User: The target is a GapS6a family protein from Pseudomonas: MDFITTGLIASSVYDILKAGLKVTSGELTKRLTRWLKEDVITQALVSEINTLGINDDMSEKAISERLKQSKNISDILDKINSSPAITQSKFNDITQNHSGNGDNIAGNIITINHK
The starting design is an 89-residue minibinder: SNLINKIKEIIKKPIRKYIVKMLDVLDKILDKASPELQKKIQDVMNDLQQQKVLALEATTAKQIIKVIKTVIPLSKLFIKDVKEFIKEN

This is the structural model for those sequences.
Amino acid sequence: MDFITTGLIASSVYDILKAGLKVTSGELTKRLTRWLKEDVITQALVSEINTLGINDDMSEKAISERLKQSKNISDILDKINSSPAITQSKFNDITQNHSGNGDNIAGNIITINHK
Amino acid sequence: SNLINKIKEIIKKPIRKYIVKMLDVLDKILDKASPELQKKIQDVMNDLQQQKVLALEATTAKQIIKVIKTVIPLSKLFIKDVKEFIKEN
Repeated sequence: MDFITTGLIASSVYDILKAGLKVTSGELTKRLTRWLKEDVITQALVSEINTLGINDDMSEKAISERLKQSKNISDILDKINSSPAITQSKFNDITQNHSGNGDNIAGNIITINHK
Repeated sequence: SNLINKIKEIIKKPIRKYIVKMLDVLDKILDKASPELQKKIQDVMNDLQQQKVLALEATTAKQIIKVIKTVIPLSKLFIKDVKEFIKEN
């Protein structure tokens, strides 16, 4: 599972602006449905993006750099990337089961599930 | 240097342009597709978005080749989803 990044956000924002559209929750979610699943979080992300002075004259790279400079954007992306749906690992990495490390399985699973 | 950067952009531009064209088509049919097909279309769109970003961020020919190799099967899924859309509509 790949995390959402400022690069993905910037690429989508660039495409929206080049199409002559406004950066809205609908337009951003439409392009990033795998990562943007919560309306409230997406609305917060869009609100922050629209405070950064991003316009249709900026390159995709310039947009990405502007996003990286915002702590609020970083915090929102960290929250999205902490969701269980995002942290799913590759299948071959998952094939290592917990049976060989019984104590580790019990400790790690209990800590994750009861927090 | 300017020249090296210009050559890198010439190599990157065809694959990114192809990805953008597929995304544009999928974007236009998405809302008209059945809910089941929408899920398939959105999955392909998300994978294409990732490859578009990887192509932009690539600094080596090897990284661009990886994008191309990943996009080939995605383009087959793209064609399959468009054909399924036509059958539904």
Where do they meet?

Expert: Mainly through its second helix, the binder covers the target's L32–W35 loop and nearby helical residues, including L8, S11, D15, K30, R31 and E60. All structures and binding effects here are computed predictions, not measurements.

User: Do the binder replacements D31->E, N46->V and L56->N leave binding unchanged?

Expert: No, predicted binding drops sharply. In the starting design, N46 hydrogen-bonds to target T33 and rests against R34 and W35, L56 meets target E60, and D31 grazes target K30. The variant cannot be placed reliably, and no single replacement can be blamed.

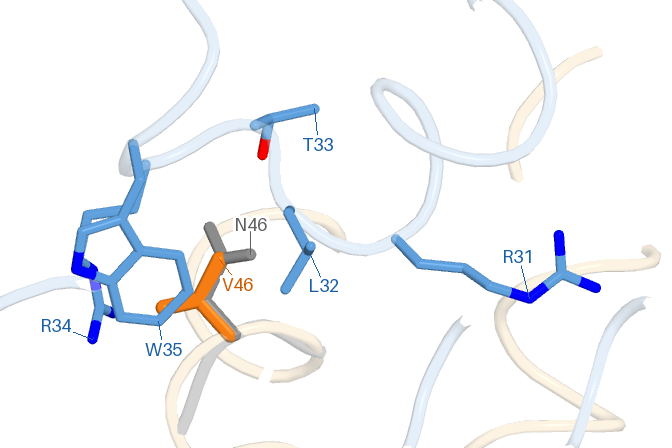
N46->V overlaid on the earlier pose, with the old side chain gray, the new orange and target R31–W35 blue. Each close-up shows one of several predicted models, with close polar atoms joined by dashes; the description keeps to bonds found in a majority of the models.

User: How would you characterise the impact of L30->Y on the bound state?

Expert: The modelled bound state is destabilised. Either side chain in helix 1 lies against target K30, but N46 and Q50 lose hydrogen bonds to target T33 and R34, while N46 gains one to R34's backbone. The larger ring may disturb the fit indirectly.

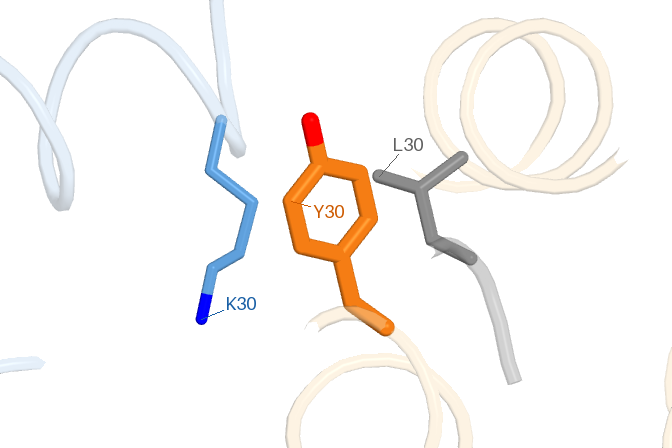
L30->Y beside target K30.

User: Should D27->F, N46->Y and Q49->M be considered a gain-of-binding variant?

Expert: No, it is predicted to lose heavily, with no dependable pose. D27 had paired with target K30, and Q49 had only brushed the site. Tyrosine may crowd the target loop where N46 fits, though its effect is not isolated.

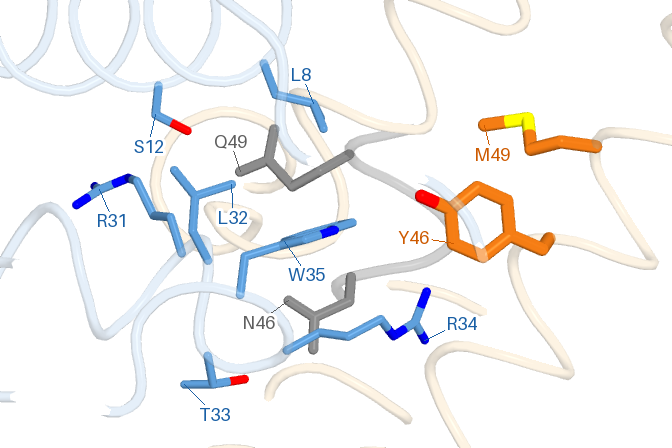
N46->Y and Q49->M overlaid on the earlier pose, near target L8, S12 and R31–W35.

User: Evaluate the effect of Q38->K, Q49->E and T70->I on affinity.

Expert: Predicted affinity decreases greatly, and placement becomes uncertain. Q38 in helix 2 and T70 in helix 3 had no lasting target contacts. Glutamate at 49 might be repelled by nearby target D15.

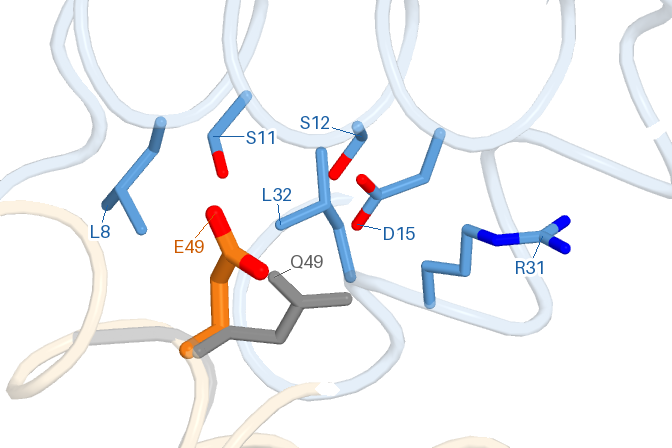
Q49->E overlaid on the earlier pose, near target L8, S11, D15 and R31.

User: Is the effect of T59->E on affinity positive, negative, or null?

Expert: Strongly positive in the prediction, making this the running best. Neither residue at this loop position steadily contacts the target, so direct contacts don't explain it. The pose shifts: R16 reaches target Y14 and D15, and Q49 meets target R31, while L30 and Q42 leave target K30 and T33.

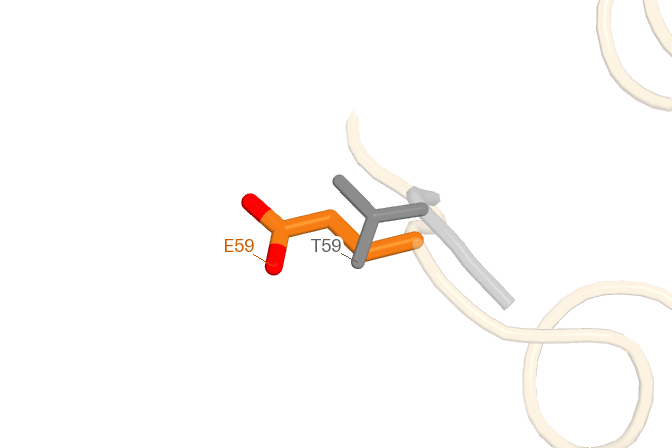
T59->E, with no target residue close enough to draw.

User: Do R16->Q, Q49->W and Q50->H leave binding unchanged?

Expert: No, expected binding falls steeply, without a trustworthy pose. R16 in helix 1 had formed salt bridges with target D15 and E60, Q49 had touched target R31, and Q50 had hydrogen-bonded to target D2 and R34. Lost polar links or tryptophan's bulk could contribute.

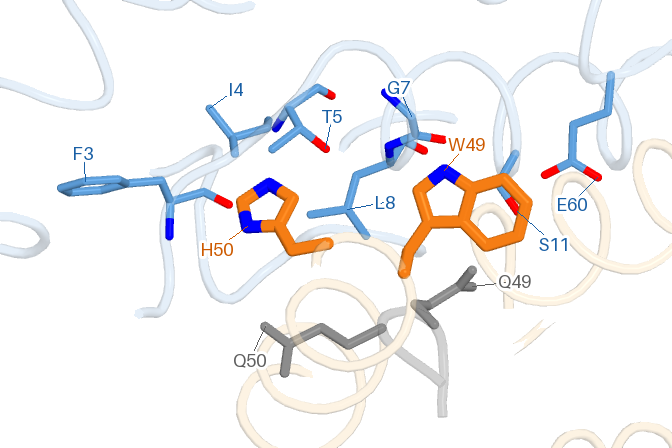
Q50->H and Q49->W overlaid on the earlier pose, near target G7, L8, S11 and E60.

User: How do R16->M, Q49->G and Q50->M affect the bound state?

Expert: It is predicted to be greatly destabilised, and no clear arrangement emerges. Methionines cannot reproduce the polar links of R16 and Q50, and glycine may loosen helix 2, but these effects are inseparable here.

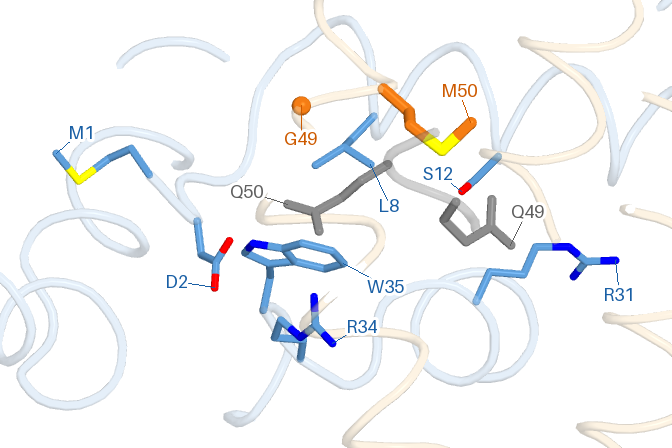
Q50->M and Q49->G overlaid on the earlier pose, near target D2, L8, R31, R34 and W35.

User: Is N46->S a gain-of-binding variant?

Expert: No, it loses much of its predicted binding. Serine still touches target R34 and W35, but the hydrogen bonds to T33 vanish. The pose shifts, and R16 loses target Y14 and D15. Serine is probably too short to bridge the loop.

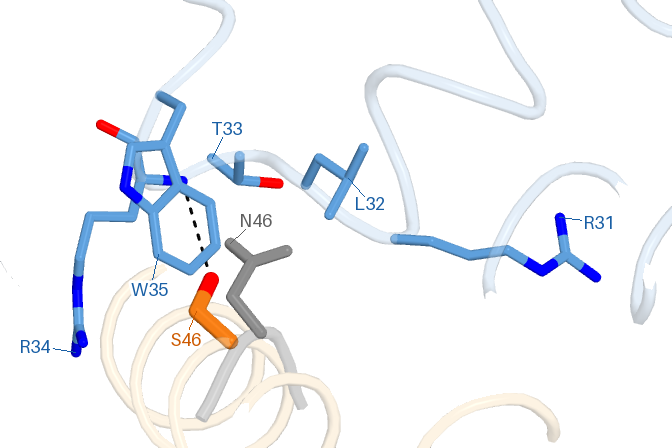
N46->S near target R31–W35, with the old binder overlaid on the new pose.

User: Evaluate the effect of V20->N, N46->E and K52->Q on affinity.

Expert: Computed affinity decreases sharply, leaving the pose unresolved. V20 had skimmed target D15, while K52 had paired with it and hydrogen-bonded to target S11. Removing that charge may hurt, as may losing N46's hydrogen-bond donor.

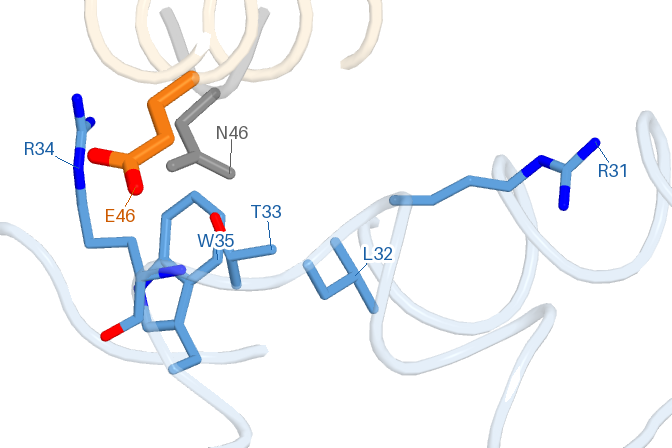
N46->E overlaid on the earlier pose, near target R31–W35.

User: Is the combined effect of D43->N, Q49->M and K52->R positive, negative, or null?

Expert: Positive for predicted affinity, so this becomes the running best. N43 adds a hydrogen bond to target R34, M49 lies against target L8 and S11 instead of R31, and R52's broad charged group spans target D15 and E60. In the shifted pose, D27 and D31 pair with target R31 and K30, while R16 leaves target D15. No replacement can take sole credit.

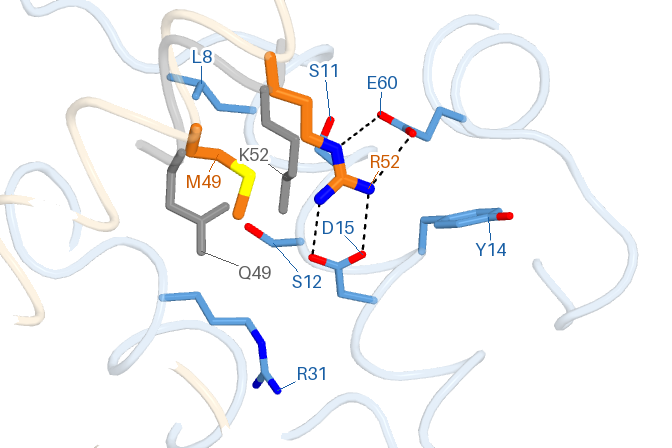
K52->R and Q49->M near target L8, S11, D15, R31 and E60.

User: Does N46->S leave binding unchanged in this background?

Expert: No, modelled binding goes far down. Serine stays against target R34 and W35 but lacks asparagine's hydrogen bonds to T33 and the backbone of R31 and R34, again suggesting that the amide's reach matters.

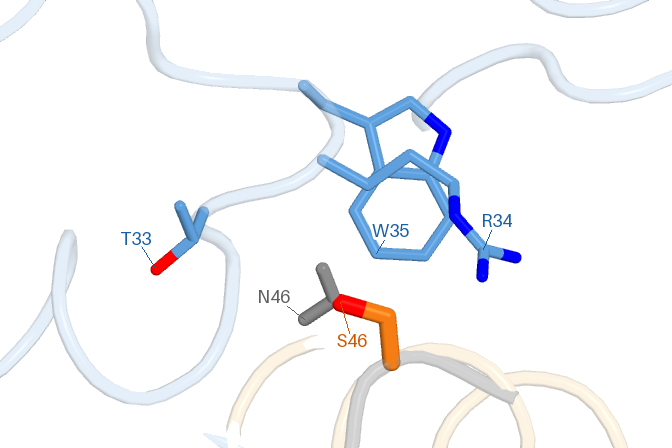
N46->S near target T33, R34 and W35, with the old binder overlaid on the new pose.

User: How would you characterise the impact of Q50->L on the bound state?

Expert: The computed bound state is strongly destabilised. Leucine keeps contact with target W35 and adds L8, but gives up hydrogen bonds to target R34 and M1's backbone. With these neighbours, the added nonpolar contact apparently cannot compensate.

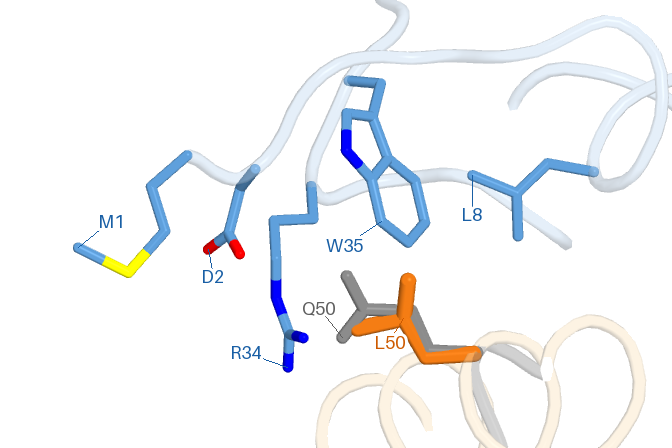
Q50->L near target M1, L8, R34 and W35.

User: Should Q42->N be considered a gain-of-binding variant?

Expert: No, it is expected to lose binding. This helix 2 position still touches target T33 but no longer hydrogen-bonds to the backbone of target K30, plausibly because asparagine is one carbon shorter.

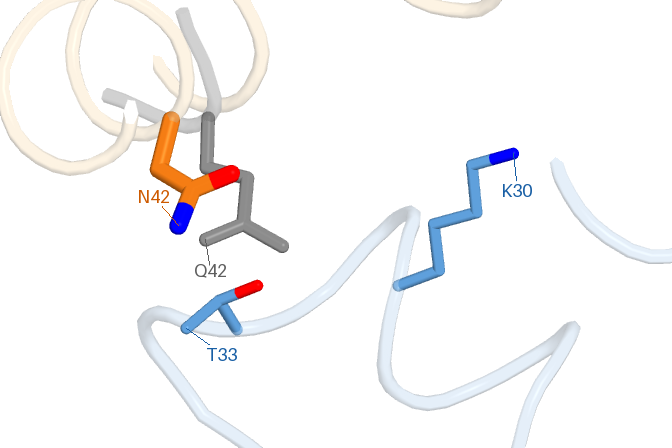
Q42->N beside target K30 and T33.

User: Evaluate the effect of D47->E on affinity.

Expert: Predicted affinity decreases greatly, with no convincing placement. D47 in helix 2 had formed a salt bridge with target R34. Glutamate keeps the charge but adds length, so geometry seems critical.

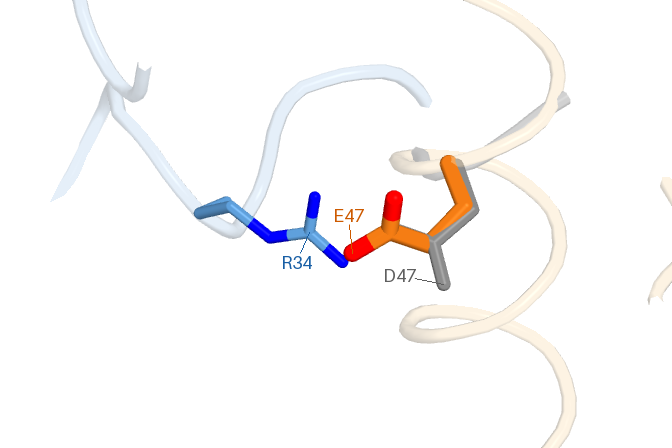
D47->E overlaid on the earlier pose, beside target R34.

User: Is the effect of R52->V positive, negative, or null?

Expert: Strongly negative for modelled affinity, and the pose is uncertain. A short, uncharged valine cannot replace arginine's salt bridges to target D15 and E60, which likely anchor this part of helix 2.

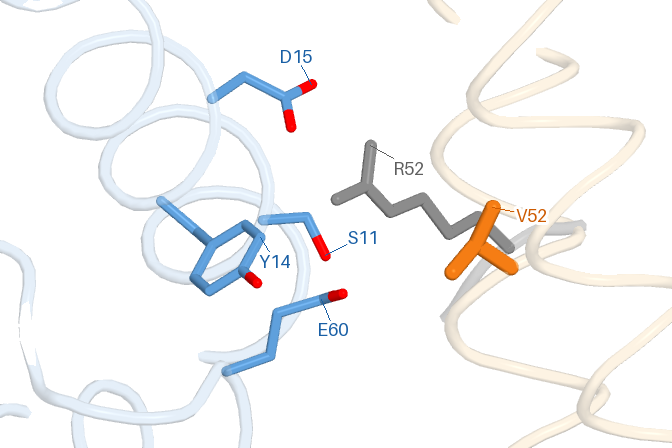
R52->V overlaid on the earlier pose, near target S11, Y14, D15 and E60.

User: Do D31->S, R52->K and L56->F leave binding unchanged?

Expert: No, predicted binding falls substantially. S31 loses the salt bridge to target K30, although K52 still pairs with target D15 and E60, and F56 still meets target E60 and K61. The pose shifts, costing N46 its bond to target R34's backbone. Either loss could contribute.

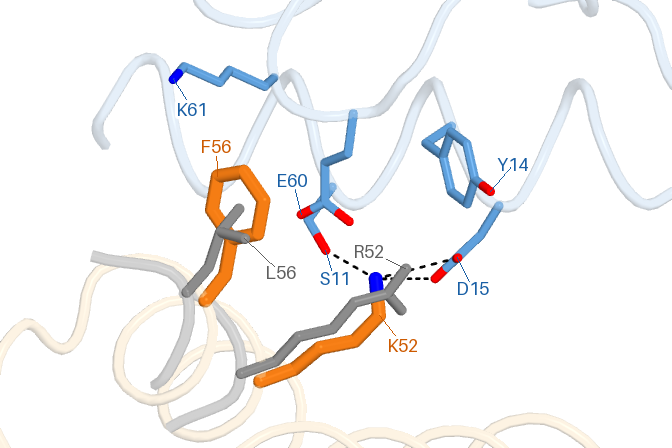
R52->K and L56->F near target S11, D15, E60 and K61.

User: How do R16->Y, N43->G and Q50->L affect the bound state?

Expert: The predicted bound state is stabilised, and this becomes the running best. Y16 hydrogen-bonds to target E60 in place of a salt bridge, G43 keeps only its backbone bond to target R34, and L50 nestles against target D2, L8 and W35. Since Q50->L alone fares badly, its effect seems to depend on its companions, though the contacts don't show how.

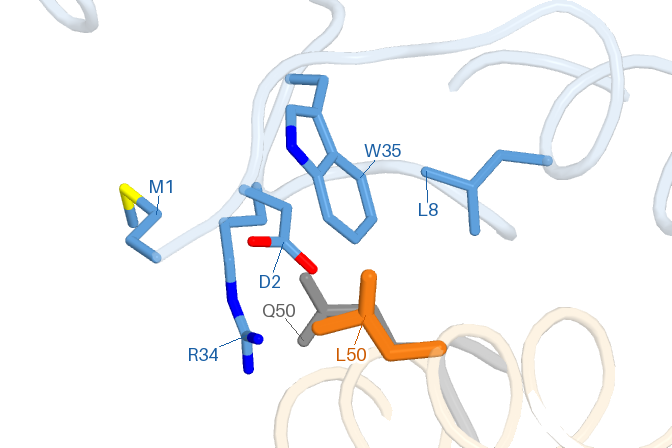
Q50->L near target D2, L8, R34 and W35.

User: Do Y16->N, M49->S and L56->Q make a gain-of-binding variant?

Expert: No, a large loss is predicted, with no reliable pose. Y16 had reached target E60, M49 had covered target S11 and S12, and L56 had leaned on target E60 and K61. Smaller or more polar residues probably fill these spaces poorly.

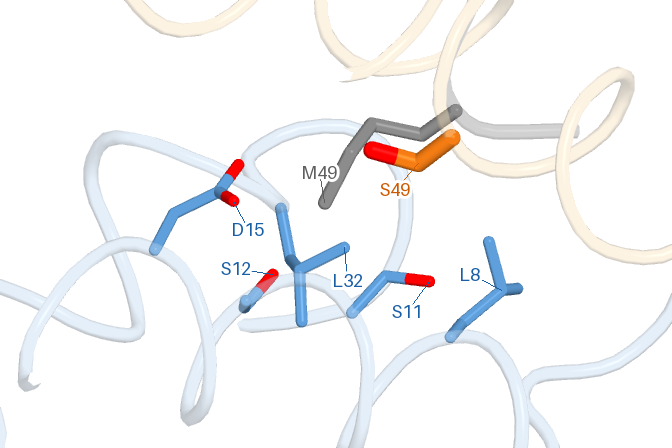
M49->S overlaid on the earlier pose, near target L8, S11, S12 and D15.

User: Which design is best overall?

Expert: The one carrying R16->Y, D43->G, Q49->M, Q50->L, K52->R and T59->E, predicted to bind far better than the start, with a confidently modelled interface: SNLINKIKEIIKKPIYKYIVKMLDVLDKILDKASPELQKKIQGVMNDLMLQRVLALEAETAKQIIKVIKTVIPLSKLFIKDVKEFIKEN

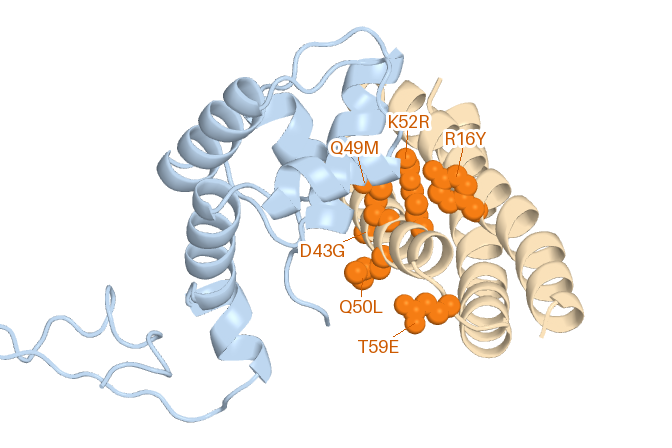
The final complex, with the target pale blue, the binder pale orange and side chains changed from the start as orange spheres.

User: What does this target want from a binder?

Expert: The predictions favor a helix offering precisely sized polar groups to the target's K30–W35 stretch: N46 for the loop's backbone and T33, D47 for R34, and Q42 for K30's backbone. They also favor a long positive side chain at binder position 52, between target D15 and E60, flanked by nonpolar M49, V53 and L56. From helix 1, acidic D27 and D31 meet target R31 and K30, and Y16 hydrogen-bonds to target E60.

Binder E59 is favored despite having no steady contact, whereas L50 is supported only alongside Y16 and G43. The predictions argue against shortening binder residues 42 or 46, lengthening 47, putting tyrosine at 30, or removing the charge at 52.